Researcher: The target is a VapC family toxin of a type II toxin-antitoxin system, from Cyclobacterium: MKYLIDTHILLWYMVGDNRITQDTQTKIENIDNTVFLSNASLWEIAIKLNIGKLKLKGSLTDLEEYLNQKGFIILEFNFEDLETLQTLPFHHQDPFDRMIVSQAKSKSLEIITNDIQVLKYFG

The starting antibody Fv is: VH: QVQLVQSGAEVKKPGASVKVSCKASGYTFTDYYLSWVRQAPGQGLEWMGWINPKRGTTNYAQKLQGRVTMTTDTSTSTAYMELRSLRSDDTAVYYCARHKGEWSTTLGLWGRGTLVTVSS VL: DIQMTQSPSSVSASVGDRVTITCRASQGISDDLAWYQQKPGKAPKLLIYAASILESGVPSRFSGSGSGTDFTLTISSLQPEDFATYYCQQEFNNIDTFGGGTKVEIK

Modelled complex:
């Protein structure tokens, strides 16, 4: 299976937060699954660190190493993703979530999220 | 079953050193940081520091810097805390505690503690 | 350095009472706060993390609230097994700082 996780799912997974369901944890940790992380999530994290809304235990270099060790595949957006974003309905206004949704749609990835606004894009 | 088993009680004289062990079982030892926390009789909890077993890196409480060394032996899934130049006010129960996640310092799983008594 | 001030230092209450314990940080710590329960002769046990999220297996009578500098642990209906000392702990600056503790005694 191919999954795309949102920013909150990543942050919760990193800290062992119980809001990650056991089903979600199994999907992330199963070696037969491919788990993607959008570069939009990484951009969101960097902004939140800069403005003081997020604090991380390590550096962004440490985060990169962690993501590689855990086998997350970083998904860069392209023009096909931007074309999808251009036509995306407005269920909410978060630009990072909307990019992640666009990537999931254009690349036919199953999104992992607890955000009801994000889930509205899938139907 | 996931557990942390600590070494037995110790009695030391001022100026000596103590090394407490914490053996982990039931999980992948290198996936979690460990903290050491101590509690003097009748007193509160005092964080001493953490160690990353994967890299051997540490972060020590400022007041203990220079007196404490934390190490691990990944082949035996065991963490160690050594406190040098012991004083009577180092008398405490010493706990090891596993962090809840790799990027959290919340302490989700605790050992039973090791009493260290420093007396002349 | 971040200082954690816990109050009250002790409280005496009856079974069924609502008990409120507070914790104050010397600077903003977002929601990077945990609560621990310690019974006499036992190791601490994690109750709440991220200020308000219950650890698995913790009874729903326990709740946490607050963000920034002011945090509260509430026991909605005190039970005999809740006789213990409670500690807050911040983790905002990648170290753990504990409050001084609050001893809850059953009348």
């Amino acid at each position: 299976m191919k999954y795309l996780i949102d920013t909150h799912i990543l942050l919760w997974y990193m800290v062992g937060d119980n809001r990650i369901t056991q089903d979600t944890q199994t999907k992330i940790e199963n070696i037969d699954n491919t788990v993607f992380l959008s570069n939009a999530s990484l951009w969101e994290i960097a902004i939140k660190l800069n403005i003081g809304k997020l604090k991380l235990k390590g550096s962004l270099t440490d985060l990169e190493e962690y993501l590689n060790q855990k086998g997350f595949i970083i998904l860069e957006f392209n023009f096909e993703d931007l074309e999808t974003l251009q036509t995306l309905p407005f269920h909410h206004q978060d630009p990072f979530d909307r990019m992640i949704v666009s990537q999931a749609k254009s690349k036919s990835l199953e999104i992992i999220t607890n955000d009801i606004q994000v889930l509205k894009y899938f139907g | 079953q996931v557990q942390l088993v600590q070494s037995g009680a110790e009695v030391k004289k001022p100026g000596a050193s103590v090394k407490v062990s914490c053996k982990a079982s039931g999980y992948t030892f290198t996936d979690y940081y460990l903290s050491w926390v101590r509690q003097a009789p009748g007193q509160g909890l005092e964080w001493m520091g953490w160690i990353n077993p994967k890299r051997g890196t540490t972060n020590y409480a400022q007041k203990l810097q220079g007196r404490v060394t934390m190490t691990t032996d990944t082949s035996t899934s065991t963490a160690y805390m050594e406190l040098r130049s012991l004083r009577s006010d180092d008398t405490a129960v010493y706990y090891c505690a596993r962090h809840k996640g790799e990027w959290s310092t919340t302490l989700g799983l605790w050992g039973r503690g090791t009493l260290v008594t420093v007396s002349s | 350095d971040i200082q954690m001030t816990q109050s009250p230092s002790s409280v005496s209450a009856s079974v069924g009472d609502r008990v409120t314990i507070t914790c104050r940080a010397s600077q903003g710590i977002s929601d990077d706060l945990a609560w621990y329960q310690q019974k006499p002769g036992k190791a601490p046990k994690l109750l709440i993390y991220a200020a308000s999220i219950l650890e698995s297996g913790v009874p729903s009578r326990f709740s946490g609230s607050g963000s920034g500098t002011d945090f509260t642990l509430t026991i909605s209906s005190l039970q005999p097994e809740d006789f213990a000392t409670y500690y807050c702990q911040q983790e905002f600056n990648n170290i753990d700082t504990f409050g001084g503790g609050t001893k809850v005694e059953i009348k």

How does it sit?

Modeller: The structures, and every verdict on binding, come from computation rather than measurement. Numbering is sequential along the heavy chain (HC) and light chain (LC). HC CDR3 lies against target Met14 to Asn18, the Lys57 loop and the helix carrying Tyr66. LC CDR2 and neighbouring Tyr49 meet target Asp17 to Arg19.

Researcher: What does isoleucine in place of HC Leu107 do?

Modeller: It is predicted to strengthen binding, and this mutant becomes the template. Neither residue steadily touches the target, so the effect may be indirect, through the shape of CDR3. Hydrogen bonds appear from HC Trp103 and LC Asn94 to target Lys57, and from LC Leu54 to target Asn18, while HC Lys54 loses its bond to target Gln69.

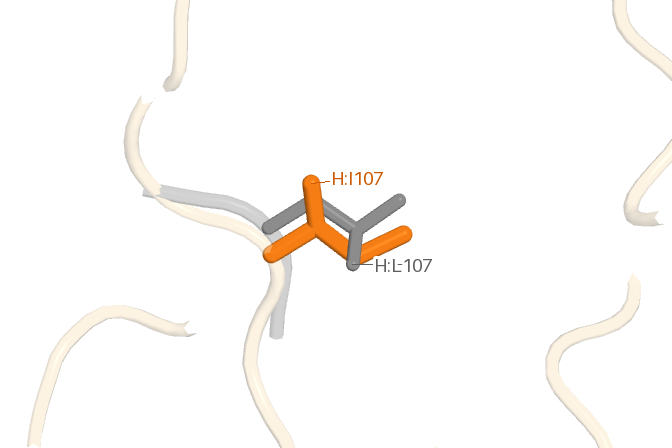
Isoleucine (orange) in place of HC Leu107 (gray), with no target residue, blue in these close-ups, near enough to draw. The close-ups each come from a single predicted structure, whose polar contacts are dashed; only those that persist from model to model count as bonds in the text.

Researcher: Asparagine in place of HC Tyr33, with leucine in place of LC Ile53?

Modeller: The predicted effect is strongly negative. Tyr33 lay against target Lys57 and Ile53 against target Arg19, but the mutant has no reliable placement. Losing the ring beside the lysine may matter, though either replacement could be responsible.

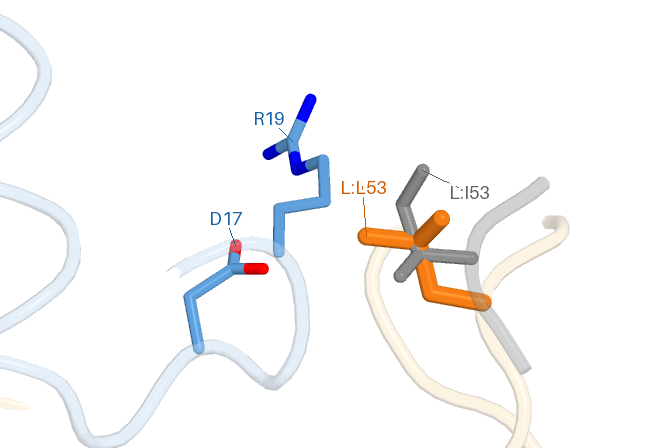
Leucine in place of LC Ile53, with target Asp17 and Arg19.

Researcher: Valine in place of LC Ile53?

Modeller: Predicted binding is essentially unchanged, so the template stays. Valine also rests against target Arg19, suggesting that isoleucine's extra carbon adds little.

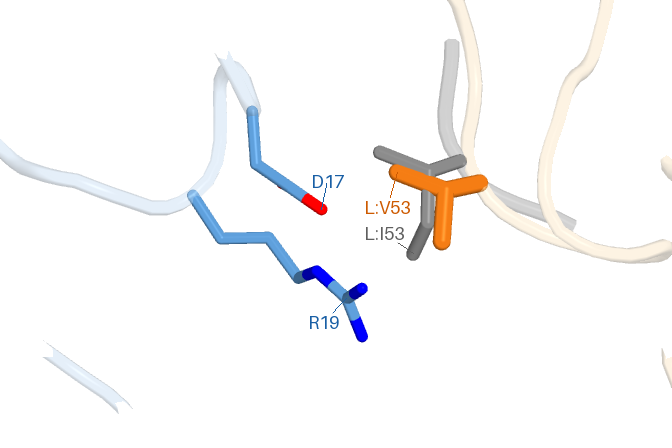
Valine in place of LC Ile53, with target Asp17 and Arg19.

Researcher: Proline in place of LC Tyr49, and valine in place of LC Leu54?

Modeller: The modelled interaction gets weaker. Tyr49 packed against and hydrogen-bonded to target Asp17 and Asn18; proline makes no lasting contact. Valine keeps the backbone bond to Asn18, so the missing tyrosine is the likelier cause. HC Gly101 and Glu102 also lose backbone bonds to target Val15 and Met14.

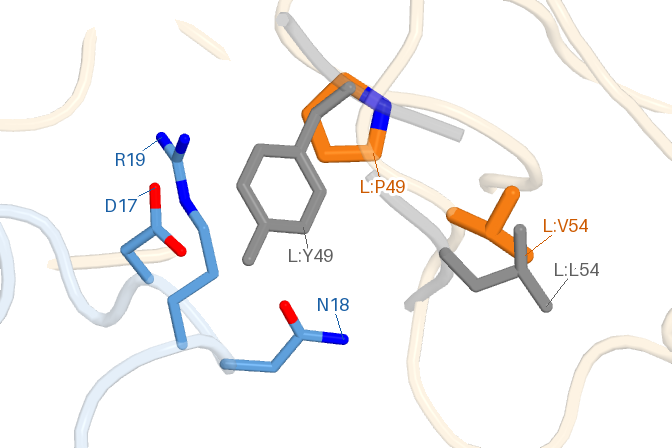
Proline in place of LC Tyr49 and valine in place of LC Leu54, with target Asp17, Asn18 and Arg19.

Researcher: Glutamate in place of HC Trp103?

Modeller: This is predicted to weaken binding greatly. Tryptophan nestled among target Met14, Leu56, Leu63 and Tyr66, beside Asp62. No dependable pose emerges with glutamate, whose charge probably suits neither the hydrophobic pocket nor the nearby acid.

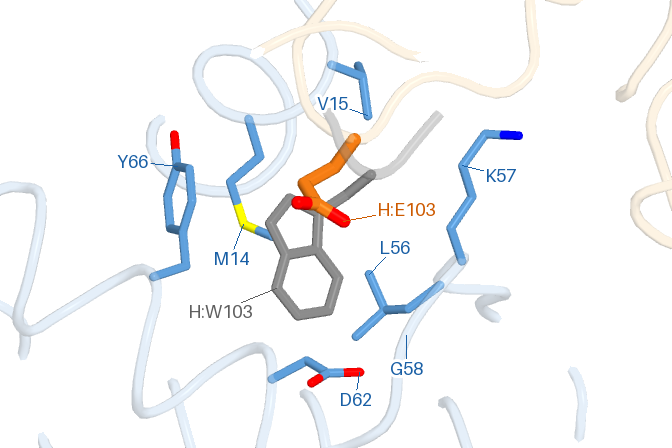
Glutamate in place of HC Trp103, with target residues including Met14, Leu56, Asp62 and Tyr66.

Researcher: Tyrosine in place of HC Gly101, plus isoleucine in place of LC Tyr49?

Modeller: The mutant is far inferior by the score, and its position is uncertain. Gly101 bonded backbone to backbone with target Val15, where a ring may not fit. Isoleucine also lacks the hydroxyl Tyr49 offered target Asp17 and Asn18, so both replacements are suspect.

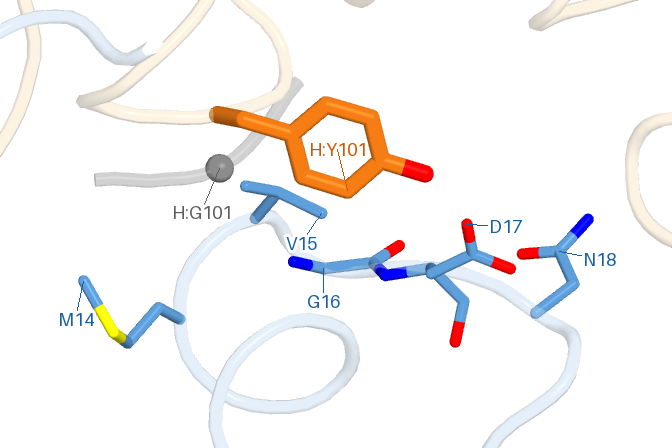
Tyrosine in place of HC Gly101, overlaid on the template's pose, with target Met14 to Asn18.

Researcher: Phenylalanine in place of HC Trp103, and tyrosine in place of LC Ser30?

Modeller: The modelled interaction gets stronger, and both replacements enter the template. Phenylalanine touches less of the target's Lys57 loop but keeps the hydrophobic pocket and the backbone bonds to Met14 and Lys57. Tyr30 reaches target Gly52 and Lys53, where serine had no steady contact. The credit cannot be divided.

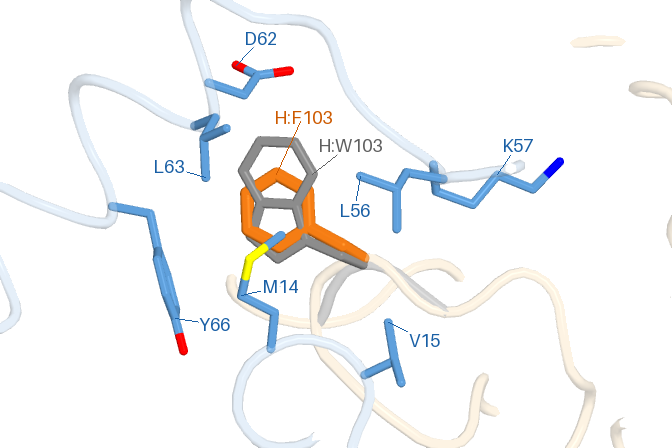
Phenylalanine in place of HC Trp103, with target residues including Met14, Leu56, Leu63 and Tyr66.

Researcher: Aspartate in place of HC His99, with glutamate in place of HC Ser104?

Modeller: Predicted binding weakens sharply, with no trustworthy pose. His99 touched target Lys57, and Ser104 target Val15. An acid might seem to suit the lysine, but burying these charges may cost more than any pairing repays.

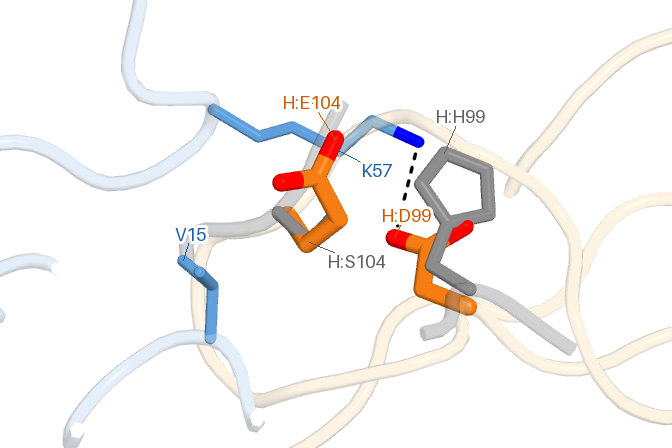
Aspartate in place of HC His99 and glutamate in place of HC Ser104, with target Val15 and Lys57.

Researcher: Lysine in place of HC Glu102, and serine in place of HC Thr105?

Modeller: The predicted effect is negative and large. Lysine keeps the contacts with target Met14 and Tyr66 but loses the salt bridge to target Lys70, which it may repel. Threonine lay along target Lys55 to Lys57, whereas serine only grazes Lys57. HC Lys100 gains packing on target Gly16, evidently too little to compensate.

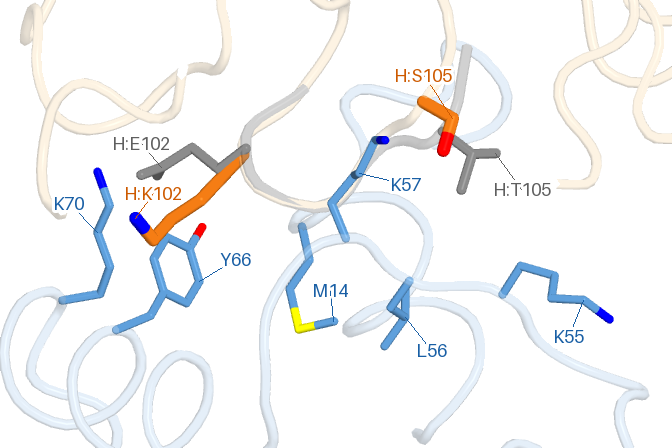
Lysine in place of HC Glu102 and serine in place of HC Thr105, with target Met14, Lys55 to Lys57, Tyr66 and Lys70.

Researcher: Lysine in place of HC Arg55, plus asparagine in place of HC Phe103?

Modeller: These are predicted to weaken binding severely, leaving the placement unresolved. Arg55 formed salt bridges with target Asp62 and Glu65. Lysine retains that charge, so I suspect the small, polar asparagine in the hydrophobic pocket more.

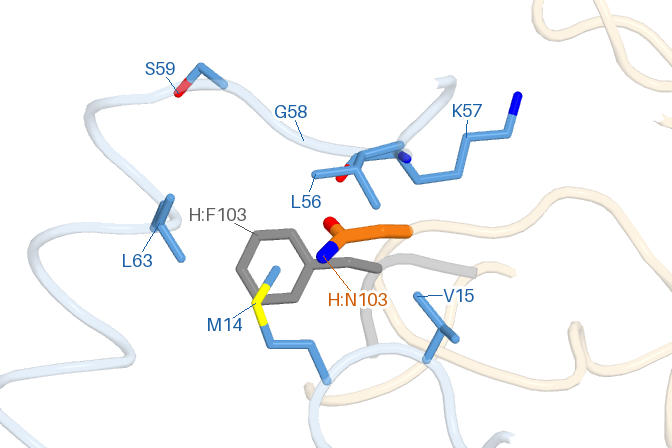
Asparagine in place of HC Phe103, overlaid on the template's pose, with target residues including Met14, Leu56 and Leu63.

Researcher: Tyrosine in place of HC Ser104, and aspartate in place of LC Ile53?

Modeller: By the score this mutant is much inferior, and it finds no convincing pose. Tyrosine may crowd target Val15, which serine touched. Aspartate could pair with target Arg19 but might be repelled by target Asp17. Neither effect is isolated.

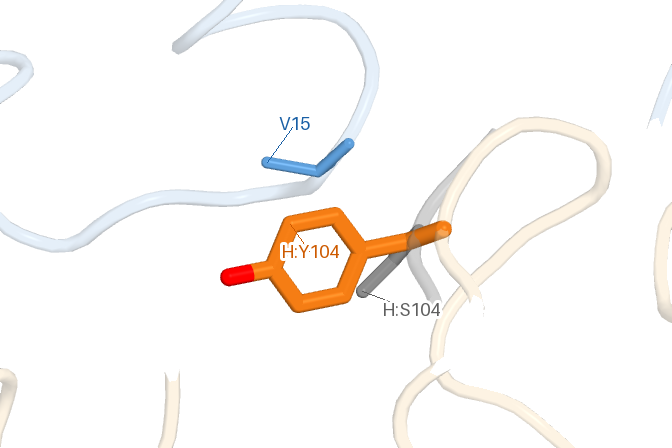
Tyrosine in place of HC Ser104, with target Val15.

Researcher: Glutamate in place of LC Tyr49, with arginine in place of LC Asn94?

Modeller: The modelled interaction gets far weaker, and the docking is unreliable. Glutamate trades the ring for a negative charge near target Asp17. Arginine brings a positive charge near target Lys57, which Asn94 only brushed. Either could be repelled.

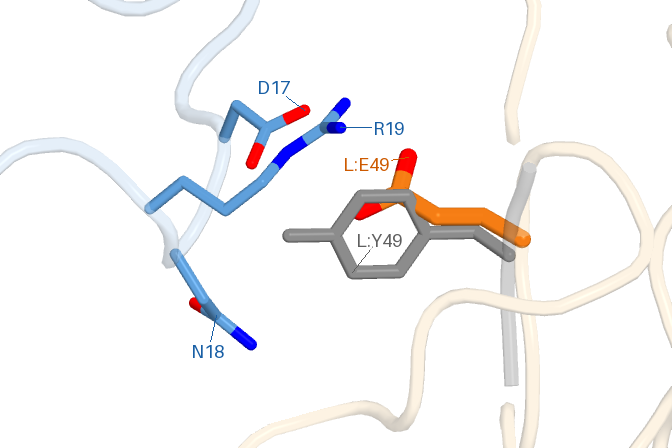
Glutamate in place of LC Tyr49, with target Asp17, Asn18 and Arg19.

Researcher: Serine in place of HC Arg55, with arginine in place of LC Asn94?

Modeller: The predicted effect is heavily negative. Neither new residue holds a contact. The salt bridges to target Asp62 and Glu65 disappear, as does the one from HC Glu102 to target Lys70. Those losses could explain it, though Arg94 may contribute.

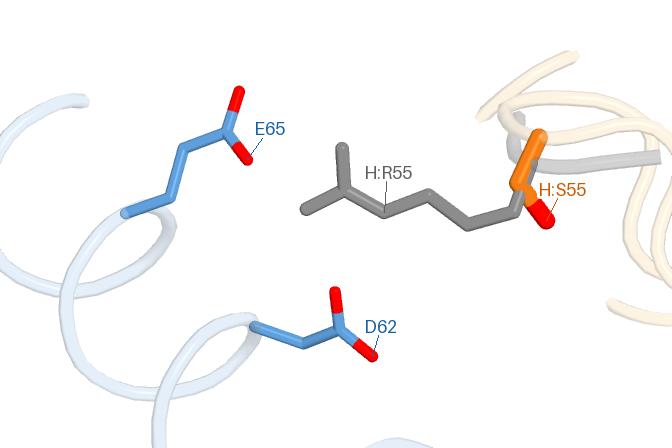
Serine in place of HC Arg55, with target Asp62 and Glu65.

Researcher: Tyrosine in place of HC His99, and glutamine in place of LC Ile53?

Modeller: This mutant is superior by the score and becomes the template. Tyrosine still meets target Lys57, and glutamine target Arg19. HC Lys100 gains packing on target Gly16, while LC Ser56 loses its hydrogen bond to target Asn18. These small shifts do not clearly explain the gain.

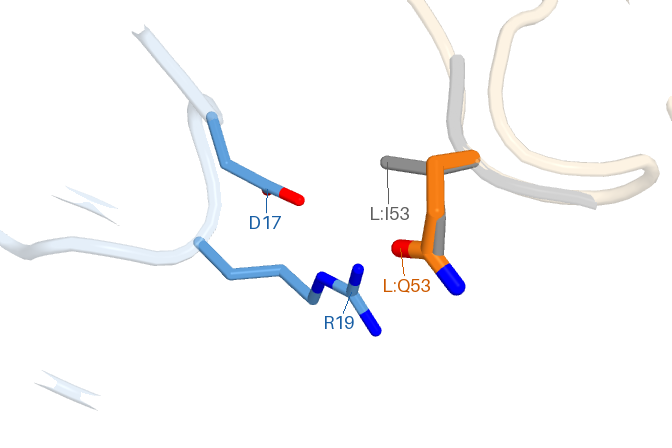
Glutamine in place of LC Ile53, with target Asp17 and Arg19.

Researcher: Which design is best overall?

Modeller: That one, carrying HC Tyr99, Phe103 and Ile107 with LC Tyr30 and Gln53. Its interface is confidently modelled, and it is predicted to bind far more strongly than the start: VH: QVQLVQSGAEVKKPGASVKVSCKASGYTFTDYYLSWVRQAPGQGLEWMGWINPKRGTTNYAQKLQGRVTMTTDTSTSTAYMELRSLRSDDTAVYYCARYKGEFSTTIGLWGRGTLVTVSS VL: DIQMTQSPSSVSASVGDRVTITCRASQGIYDDLAWYQQKPGKAPKLLIYAASQLESGVPSRFSGSGSGTDFTLTISSLQPEDFATYYCQQEFNNIDTFGGGTKVEIK

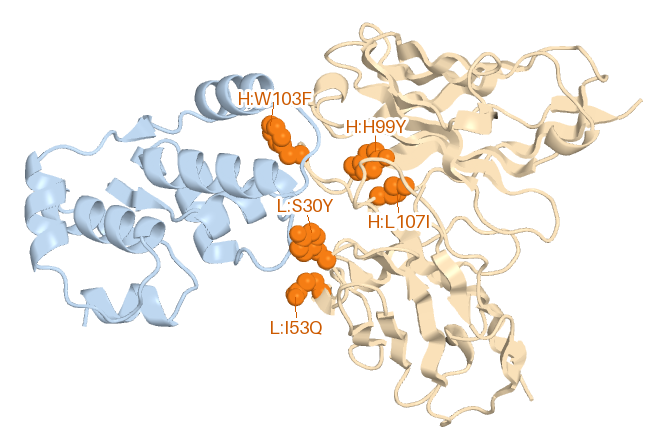
The final complex, with the target pale blue, the binder pale orange and the changed side chains as orange spheres.

Researcher: What does this target want from a binder?

Modeller: The predictions favor an aromatic ring at HC 103, in the target's pocket of Met14, Leu56, Leu63 and Tyr66, and aromatics at HC 33, 50 and 99 around target Lys57. They favor HC Arg55 facing target Asp62 and Glu65, HC Glu102 facing target Lys70, and LC Tyr49 against target Asp17 and Asn18. Small residues at HC 101 and 104 appear to suit target Val15, while HC Thr105 and LC Tyr30 add packing nearby. Isoleucine is preferred to leucine at HC 107, and LC 53 accepts isoleucine, valine or glutamine.

Avoid polar or charged residues in the pocket, bulk beside Val15, broken salt bridges and the loss of LC Tyr49. Most of these warnings rest on paired replacements, so the individual causes remain inferences.